The nanobody covers a patch of loops and short helices on a LytTR family transcriptional regulator DNA-binding domain-containing protein from Paenibacillus. The patch mixes hydrophobic side chains with polar ones and exposed backbone.

Target sequence: MIRLTVTLDPFGDTGLKMIEVGRVYFLHYDKLTNRIIVHTAKREHYMPGTLKFWVNALNSSGFVFMIVDRNNAVNVQNITFIDKKNYYAYFDGAPRSKSKKCTMSQQLCRQLIKMYPEIPYITI

Starting nanobody: QVQLQESGGGLVQPGGSLRLSCAASGTTFSNFIRGWYRQAPGKERELVASIFGNGRLFYAESVEGRFTISRDNVKNTLYLQMNSLKPEDTAMYYCRDANTNSWGQGTQVTVSS

Predicted starting complex, target first:
């Protein structure tokens, strides 16, 4: 079981916490804080570094993260549904008004669907 | 580097059963997404069943209820139990590891009277 060391705030004022990598939905690079925001079913967390570094490190550790636009990388294993029309990945089953979603570029959304045909998608 | 070896194919009558195995070597990560694909002559390779690292399952509509995918993380082996086989299930069956996009060499399944 591999865990990330993260904080509740962007600047380390709240101390360190650990979260399981398997619970991560996606990673978002936040330009304003220069931090990676770690998205799960619950509260967001922060860690330093670059999207490229973390995707490489996590994939070298046996996970399946994919960069899906300039600022986002998804944990493919946790995607439950793709909205092909609006280029969103969802992680909480079928979309609901409060479901967490991750934006993707059109090109990388198409690549994701091609690489992982197991993931259901809609075009409406 | 992951290496995949399928086994368990063969000739079977309609209504029969087969169990395919896919042994993986190299890396033993339990987080891999693995699946079975098949390719009949003159057709494109199609996804049959998949199992995600978190245990979530996928089945193609044509095999749901008849086929069961499972894995043994200790033996690093993926299985496909195929029941109620039909002539349209005749194909070369391939194991895939999505993390490395690795494929085995395949095992032939032939369903005929």
């Amino acid at each position: 079981m591999i865990r990330l060391t993260v904080t509740l705030d962007p600047f380390g004022d709240t101390g360190l916490k650990m979260i399981e990598v398997g619970r991560v939905y996606f990673l978002h690079y936040d330009k304003l804080t220069n931090r990676i925001i770690v998205h799960t079913a619950k509260r967001e967390h922060y860690m330093p570094g670059t999207l490229k570094f973390w995707v490489n490190a996590l994939n070298s550790s046996g996970f399946v993260f994919m960069i899906v636009d300039r600022n986002n990388a998804v944990n493919v294993q946790n995607i439950t549904f793709i909205d092909k029309k609006n280029y969103y990945a969802y992680f909480d089953g079928a979309p609901r008004s409060k479901s967490k979603k991750c934006t993707m570029s059109q090109q990388l959304c198409r690549q994701l669907i091609k690489m992982y045909p197991e993931i259901p998608y809609i075009t409406i | 580097q992951v290496q995949l070896q399928e086994s368990g194919g063969g000739l079977v009558q309609p209504g029969g059963s087969l169990r395919l195995s896919c042994a993986a070597s190299g890396t033993t990560f339990s987080n891999f997404i693995r699946g079975w694909y098949r390719q009949a002559p003159g057709k494109e390779r199609e996804l049959v069943a998949s199992i995600f690292g978190n245990g979530r399952l996928f089945y193609a509509e044509s095999v749901e209820g008849r086929f069961t995918i499972s894995r043994d993380n200790v033996k690093n082996t993926l299985y496909l139990q195929m029941n109620s086989l039909k002539p349209e299930d005749t194909a070369m069956y391939y194991c895939r590891d999505a993390n490395t996009n690795s494929w085995g060499q395949g095992t032939q399944v032939t369903v005929s009277s």

Every structure and outcome here is computed, and none has been measured at the bench. Residues are numbered sequentially along each chain, not by an antibody scheme. Each step makes one or two swaps in the binder and is compared with the incumbent, the best design so far.

Step 1. What is the expected binding outcome of F29Y with R96A?

Prediction: Probably greatly diminished binding. In the starting design, F29 in CDR1 rests on the target's S61 and G62, while R96 in CDR3 hydrogen-bonds to the backbone of target M115. Alanine cannot make that side-chain bond. The variant has no reliable placement, and either swap could be responsible.

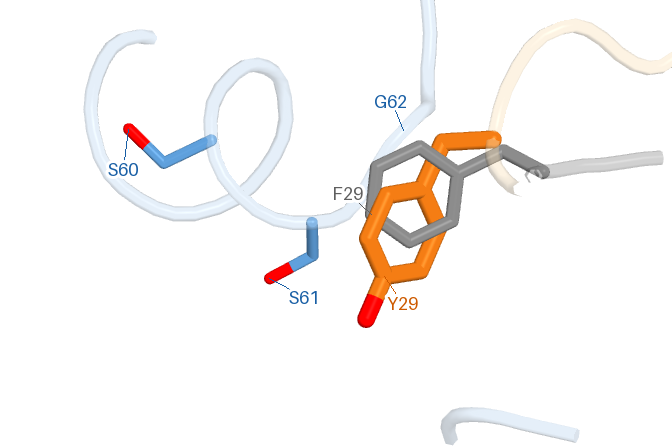
F29Y near target S60, S61 and G62, with the old side chain gray, the new one orange and target residues blue. Here and below, any dashes link polar atoms that lie close in one sampled model; a bond that most other predictions lack is treated as absent in the text.

Step 2. How would binding to the target shift if the binder took on N31V?

Prediction: It would likely weaken sharply. N31 in CDR1 touches target F63 and makes a backbone hydrogen bond to target Q77. With valine, the docking becomes uncertain. Its branched side chain may suit the loop's shape poorly.

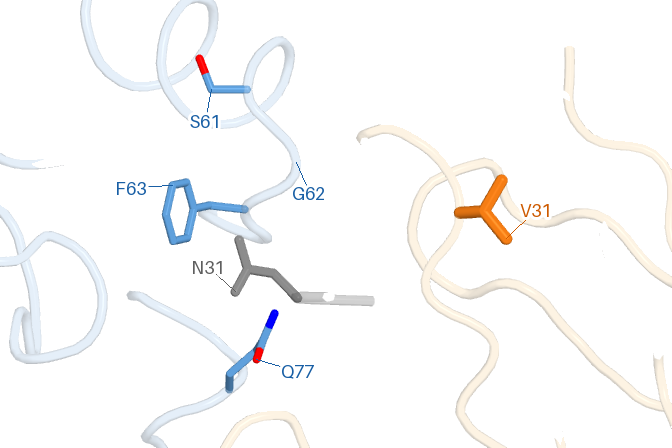
N31V, laid onto the earlier pose, near target G62, F63 and Q77.

Step 3. Is the N99L variant a stronger binder than the incumbent?

Prediction: No, far weaker. N99 in CDR3 lies against target V64. Leucine looks like a natural partner for valine, yet no dependable complex emerges. The contacts do not explain why.

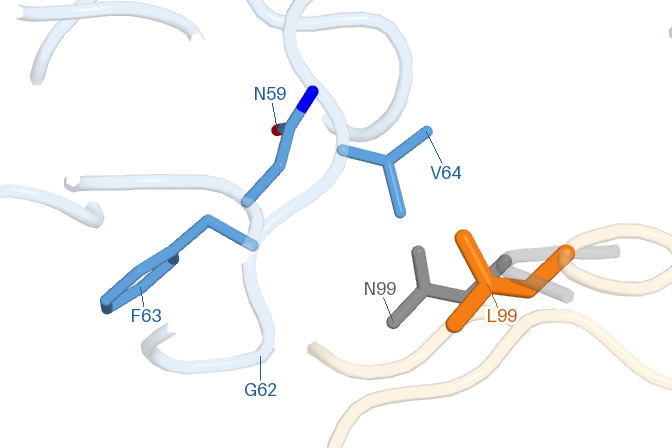
N99L near target G62, F63 and V64.

Step 4. Does F52L belong under stronger binder, weaker binder, or no change?

Prediction: Stronger binder. F52 in CDR2 sits against the target's Q77 and E118, whereas leucine meets T80, E118 and I119. The smaller, more flexible side chain seems to fit this partly hydrophobic spot better. Binder I33 gains contact with target V76 and E118, and framework Y37 hydrogen-bonds to E118, although some contacts go, including a bond from binder S50 to E118. F52L is carried forward.

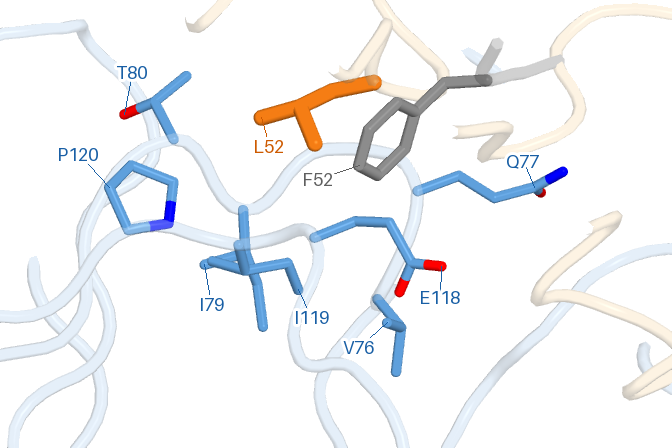
F52L among target Q77, T80, E118 and I119.

Step 5. Is L52N with G53D an upgrade?

Prediction: No, a large downgrade. The pair replaces the leucine beside target I119 and the CDR2 glycine whose backbone bonds to that of target Q77. The variant finds no settled position. Lost hydrophobic packing or a constrained turn could each be the cause.

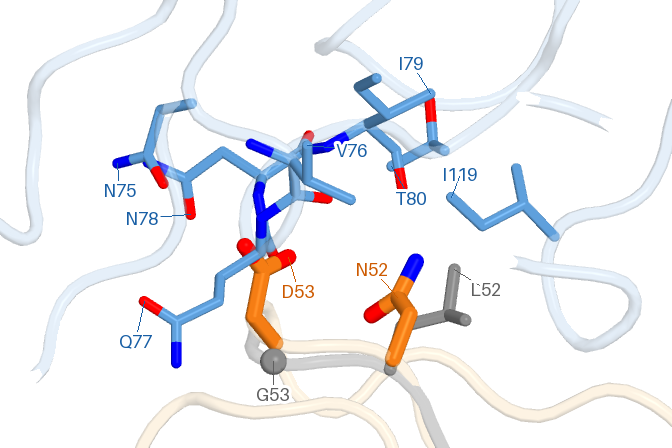
L52N and G53D, laid onto the earlier pose, near target Q77, T80 and I119.

Step 6. Any binding penalty from L57T with F58N?

Prediction: None; it's a bonus. In CDR2, position 57 has no lasting target contact as either residue, and position 58 lies against target P120 both before and after. The contacts leave the gain unexplained, though a smaller polar residue may sit more easily at this edge. Both swaps join the incumbent.

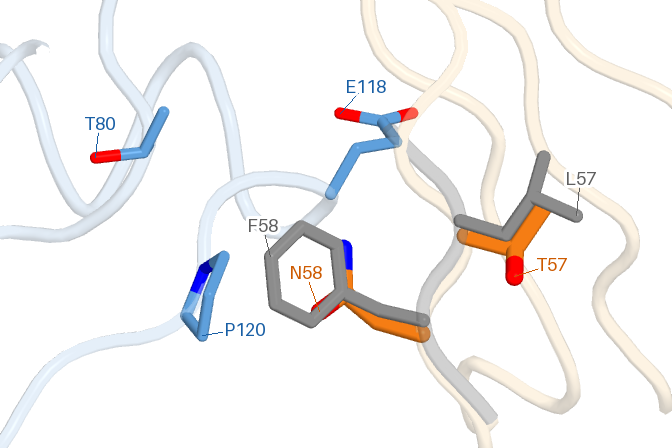
L57T and F58N near target T80, E118 and P120.

Step 7. What is the expected binding outcome of N31I with S50H?

Prediction: Probably much diminished binding. Binder N31 makes its backbone bond to target Q77, and S50 in CDR2 nestles against target E118, now bonding to its backbone. The variant cannot be placed with confidence. Histidine may crowd E118, but isoleucine is branched like the valine of step 2, so both are suspects.

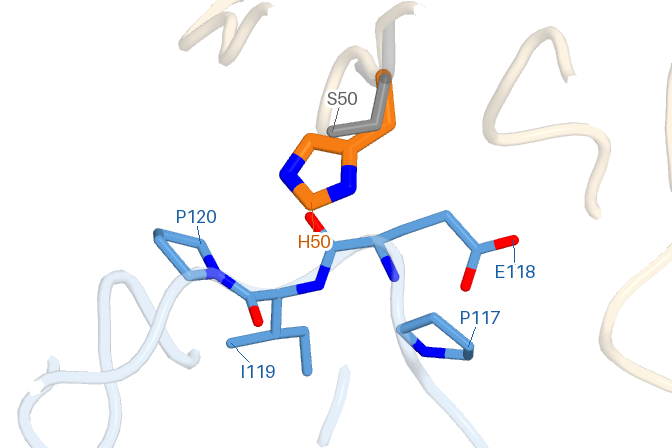
S50H, laid onto the earlier pose, near target P117, E118 and I119.

Step 8. How would binding shift if the binder took on L52F?

Prediction: It would likely weaken. The restored ring keeps the target's E118 and I119 but trades T80 for Q77, and binder Y37 stops packing against E118. Binder N31 and R56 regain old contacts, evidently without making up the difference. This agrees with step 4 in favoring leucine.

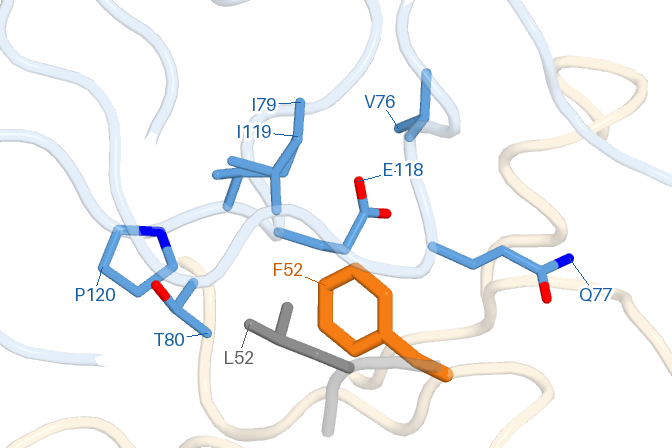
L52F among target Q77, T80, E118 and I119.

Step 9. Is the variant with I33A and R96V a stronger binder than the incumbent?

Prediction: No, much weaker. I33 in CDR1 leans on the target's V76 and E118. Binder R96 bonds to the target's M115 backbone and by now forms a salt bridge with E118. Trimming one and neutralizing the other leaves no trustworthy docking, and their effects cannot be separated.

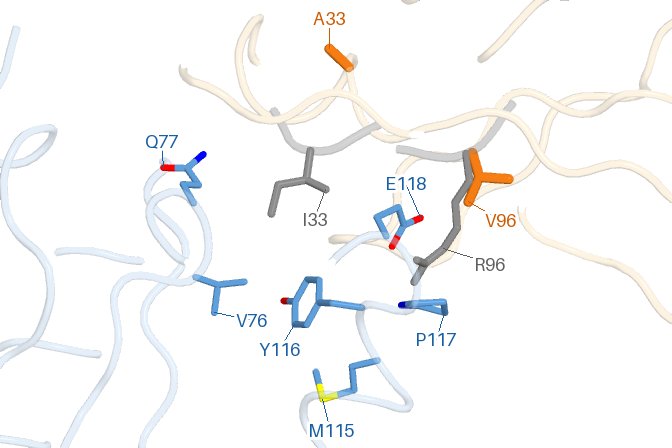
I33A and R96V, laid onto the earlier pose, near target V76, M115 and E118.

Step 10. Which bin takes R96D: stronger binder, weaker binder, or no change?

Prediction: Weaker binder, by a wide margin. This swap isolates the arginine, and no stable placement survives it. Aspartate cannot donate a side-chain hydrogen bond to the target's M115 backbone, and it would put negative charge near target E118. Arginine's reach and positive charge both plausibly matter.

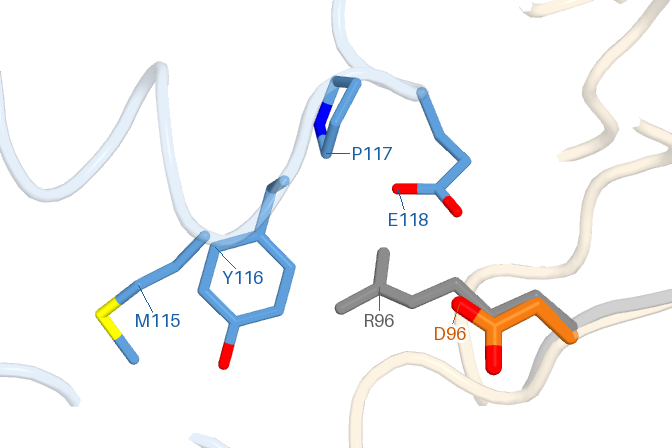
R96D, laid onto the earlier pose, near target M115 and E118.

Step 11. Is A98W an upgrade?

Prediction: No, a downgrade. A98 in CDR3 touches only target Y116. Tryptophan spreads across the target's V64, V76, Q77, Y116, E118 and I119, and hydrogen-bonds to E118. However, binder I33 loses V76 and E118, and binder N31 loses its bond to Q77. The large ring appears to gain its contacts by displacing CDR1.

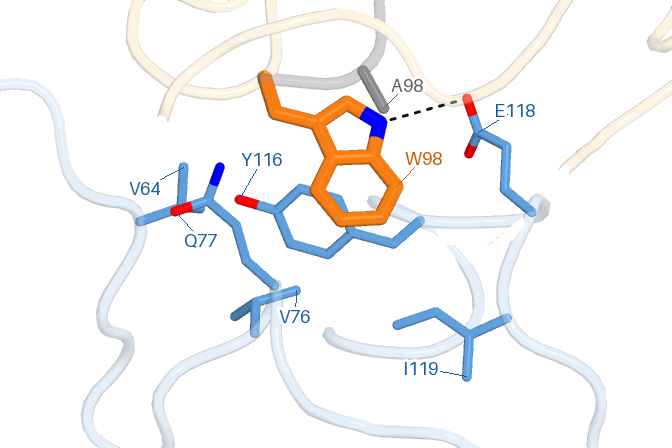
A98W among target V64, V76, Q77, Y116, E118 and I119.

Step 12. Any binding penalty from F29W with N31G?

Prediction: None, and no bonus either. Binder position 29 has no persistent target contact with either ring. Glycine at 31 keeps the bond to target Q77, which needs only backbone, so the asparagine side chain looks dispensable here. The incumbent stays.

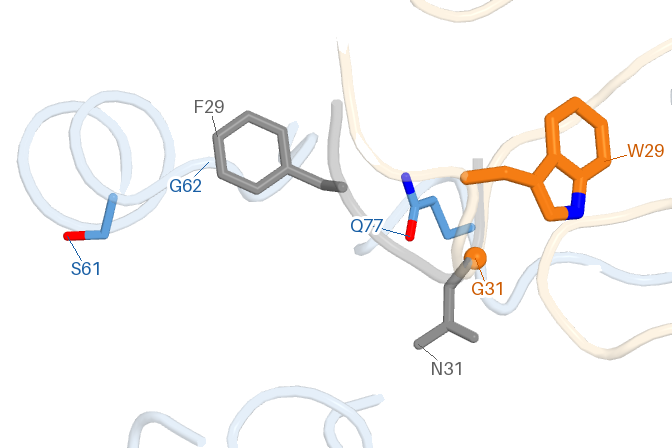
F29W and N31G near target S61, G62 and Q77.

Step 13. What is the expected binding outcome of F29L with N99L?

Prediction: Probably improved binding. Binder L29 grazes the target's G62 and V64, where F29 made no regular contact, and L99 only brushes the V64 that N99 rested on. The larger change is at binder F32, which settles against target V64, V76 and Q77, while N31 loses its Q77 bond and I33 leaves V76. That CDR1 rearrangement may explain the gain. N99L alone fared very poorly in step 3, so its effect seems to depend on context. Both swaps are kept.

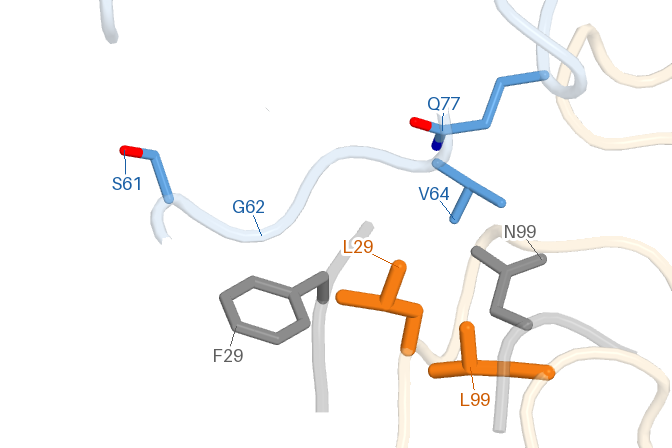
F29L and N99L near target G62, V64 and Q77.

Step 14. How would binding shift if the binder took on L52I and R96S?

Prediction: It would likely weaken a great deal. Isoleucine reshapes the side chain that meets target T80, E118 and I119, and serine is uncharged and too short to replace arginine's links to M115 and E118. The docking is unresolved. Given step 10, losing arginine is the likelier cause, though L52I is untested alone.

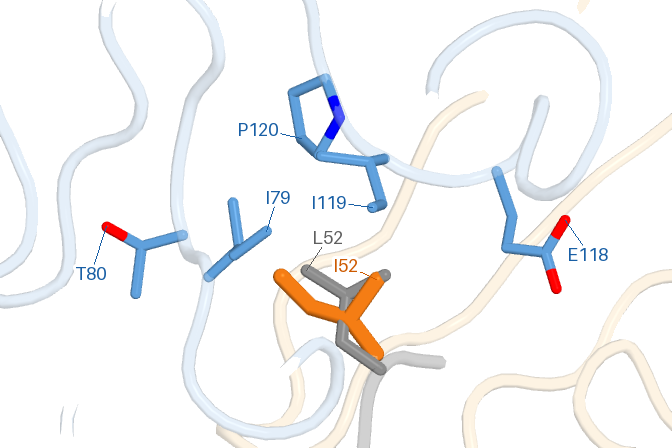
L52I near target T80, E118 and I119.

Step 15. Is the variant with N31S and S50D a stronger binder than the incumbent?

Prediction: No, far weaker. Binder N31 now only skims target Q77, while S50 still bonds to the backbone of target E118. No convincing complex forms. Aspartate could be repelled by that glutamate, although the pairing leaves this an inference.

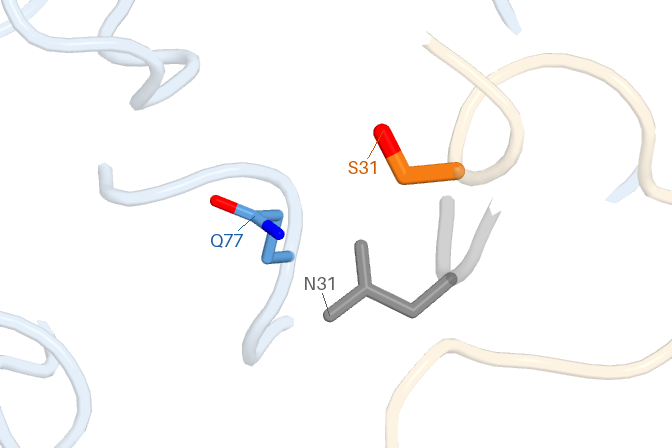
N31S, laid onto the earlier pose, near target Q77.

Step 16. Does F32I with L52H sort as stronger binder, weaker binder, or no change?

Prediction: A much weaker binder. Binder F32 spans the target's V64, V76, Q77 and Y116, a surface isoleucine may be too small to cover. Histidine at 52 also brings a polar ring toward target I119. With both hydrophobic contacts altered, the binder has no clear footing, and neither swap can be singled out.

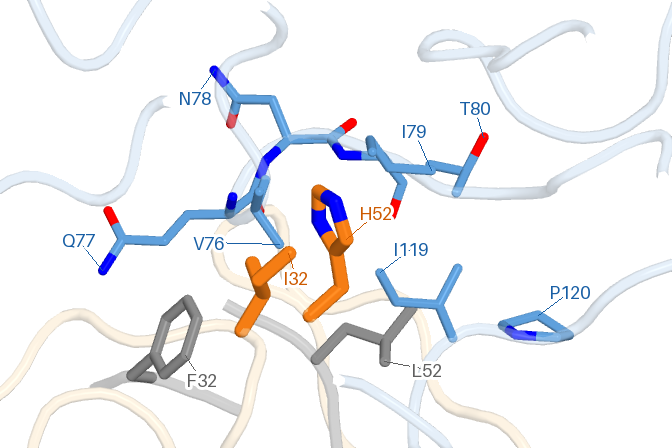
F32I and L52H near target V76, Q77, T80 and I119.

Step 17. Is G53L an upgrade?

Prediction: No, a downgrade. Leucine presses against target Q77, which glycine only just reaches. In exchange, binder F32 loses target V76, I33 loses Y116 and L52 loses E118. Added bulk in this turn seems to nudge the neighboring side chains out of place.

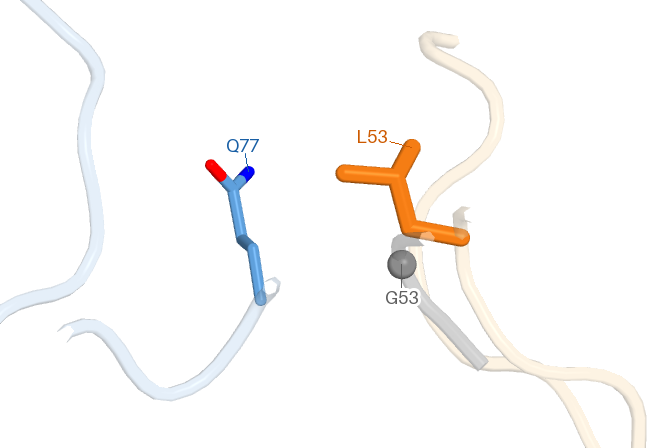
G53L beside target Q77.

Step 18. Any binding penalty from N58F?

Prediction: Yes, a penalty. Both residues lie against target P120, so the contacts offer no reason. The reversal does isolate position 58, and suggests that asparagine contributed to the gain in step 6.

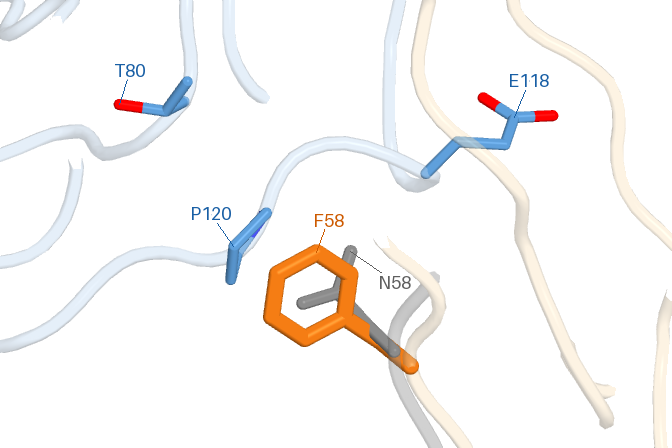
N58F near target T80, E118 and P120.

Step 19. What is the expected binding outcome of L52F with N58F?

Prediction: Probably greatly diminished binding. Binder F52 keeps target I119 but leaves T80 and E118 for P120, which F58 also touches. Binder I33 loses target Y116, and N54 loses its backbone bond with Q77. Each reversal is unfavorable alone, and together the rings may crowd the same proline.

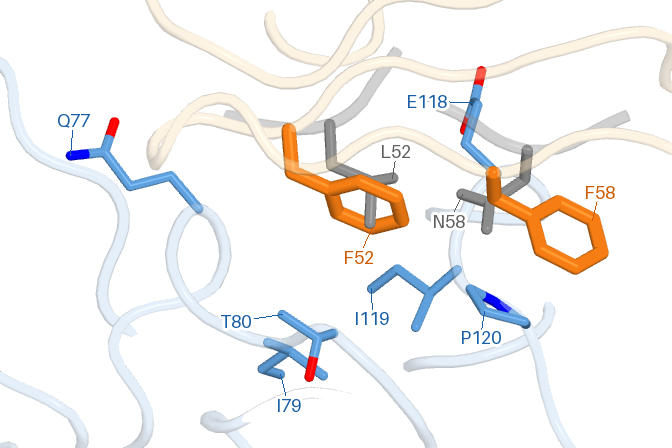
L52F and N58F near target T80, E118, I119 and P120.

The best design overall comes from step 13 and carries F29L, F52L, L57T, F58N and N99L. It is predicted to bind far better than the start, with moderate confidence in the modelled interface.

Final nanobody: QVQLQESGGGLVQPGGSLRLSCAASGTTLSNFIRGWYRQAPGKERELVASILGNGRTNYAESVEGRFTISRDNVKNTLYLQMNSLKPEDTAMYYCRDALTNSWGQGTQVTVSS

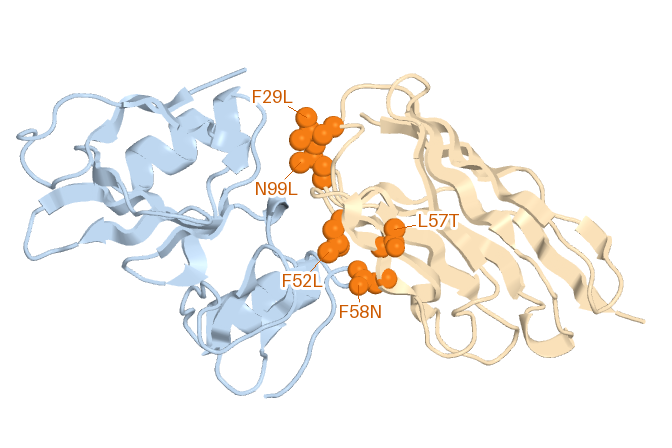
The final complex, target pale blue and binder pale orange, with side chains that differ from the start as orange spheres.

The predictions favor a binder built around the target's stretch from M115 to P120, especially E118. Binder R96 supplies a long, positive side chain that pairs with E118 and bonds to the M115 backbone, and every variant lacking it fares far worse. Binder Y37 hydrogen-bonds to E118, the small S50 bonds to its backbone, and L47 rests against it.

Hydrophobic packing surrounds this polar center. The binder's aromatic F32 covers target V64, V76, Q77 and Y116, while I33 meets Y116, E118 and I119. Position 52 prefers leucine to phenylalanine against target T80, E118 and I119. At the edge, binder N54 pairs backbones with target Q77, R56 lies against T80, and position 58 prefers asparagine to phenylalanine beside P120.

The predictions argue against negative charge near target E118, and against bulk at binder positions 53 and 98, where new contacts come at the expense of existing ones. Branched residues at binder position 31 and replacements for S50 also warrant caution, though the latter appear only in pairs.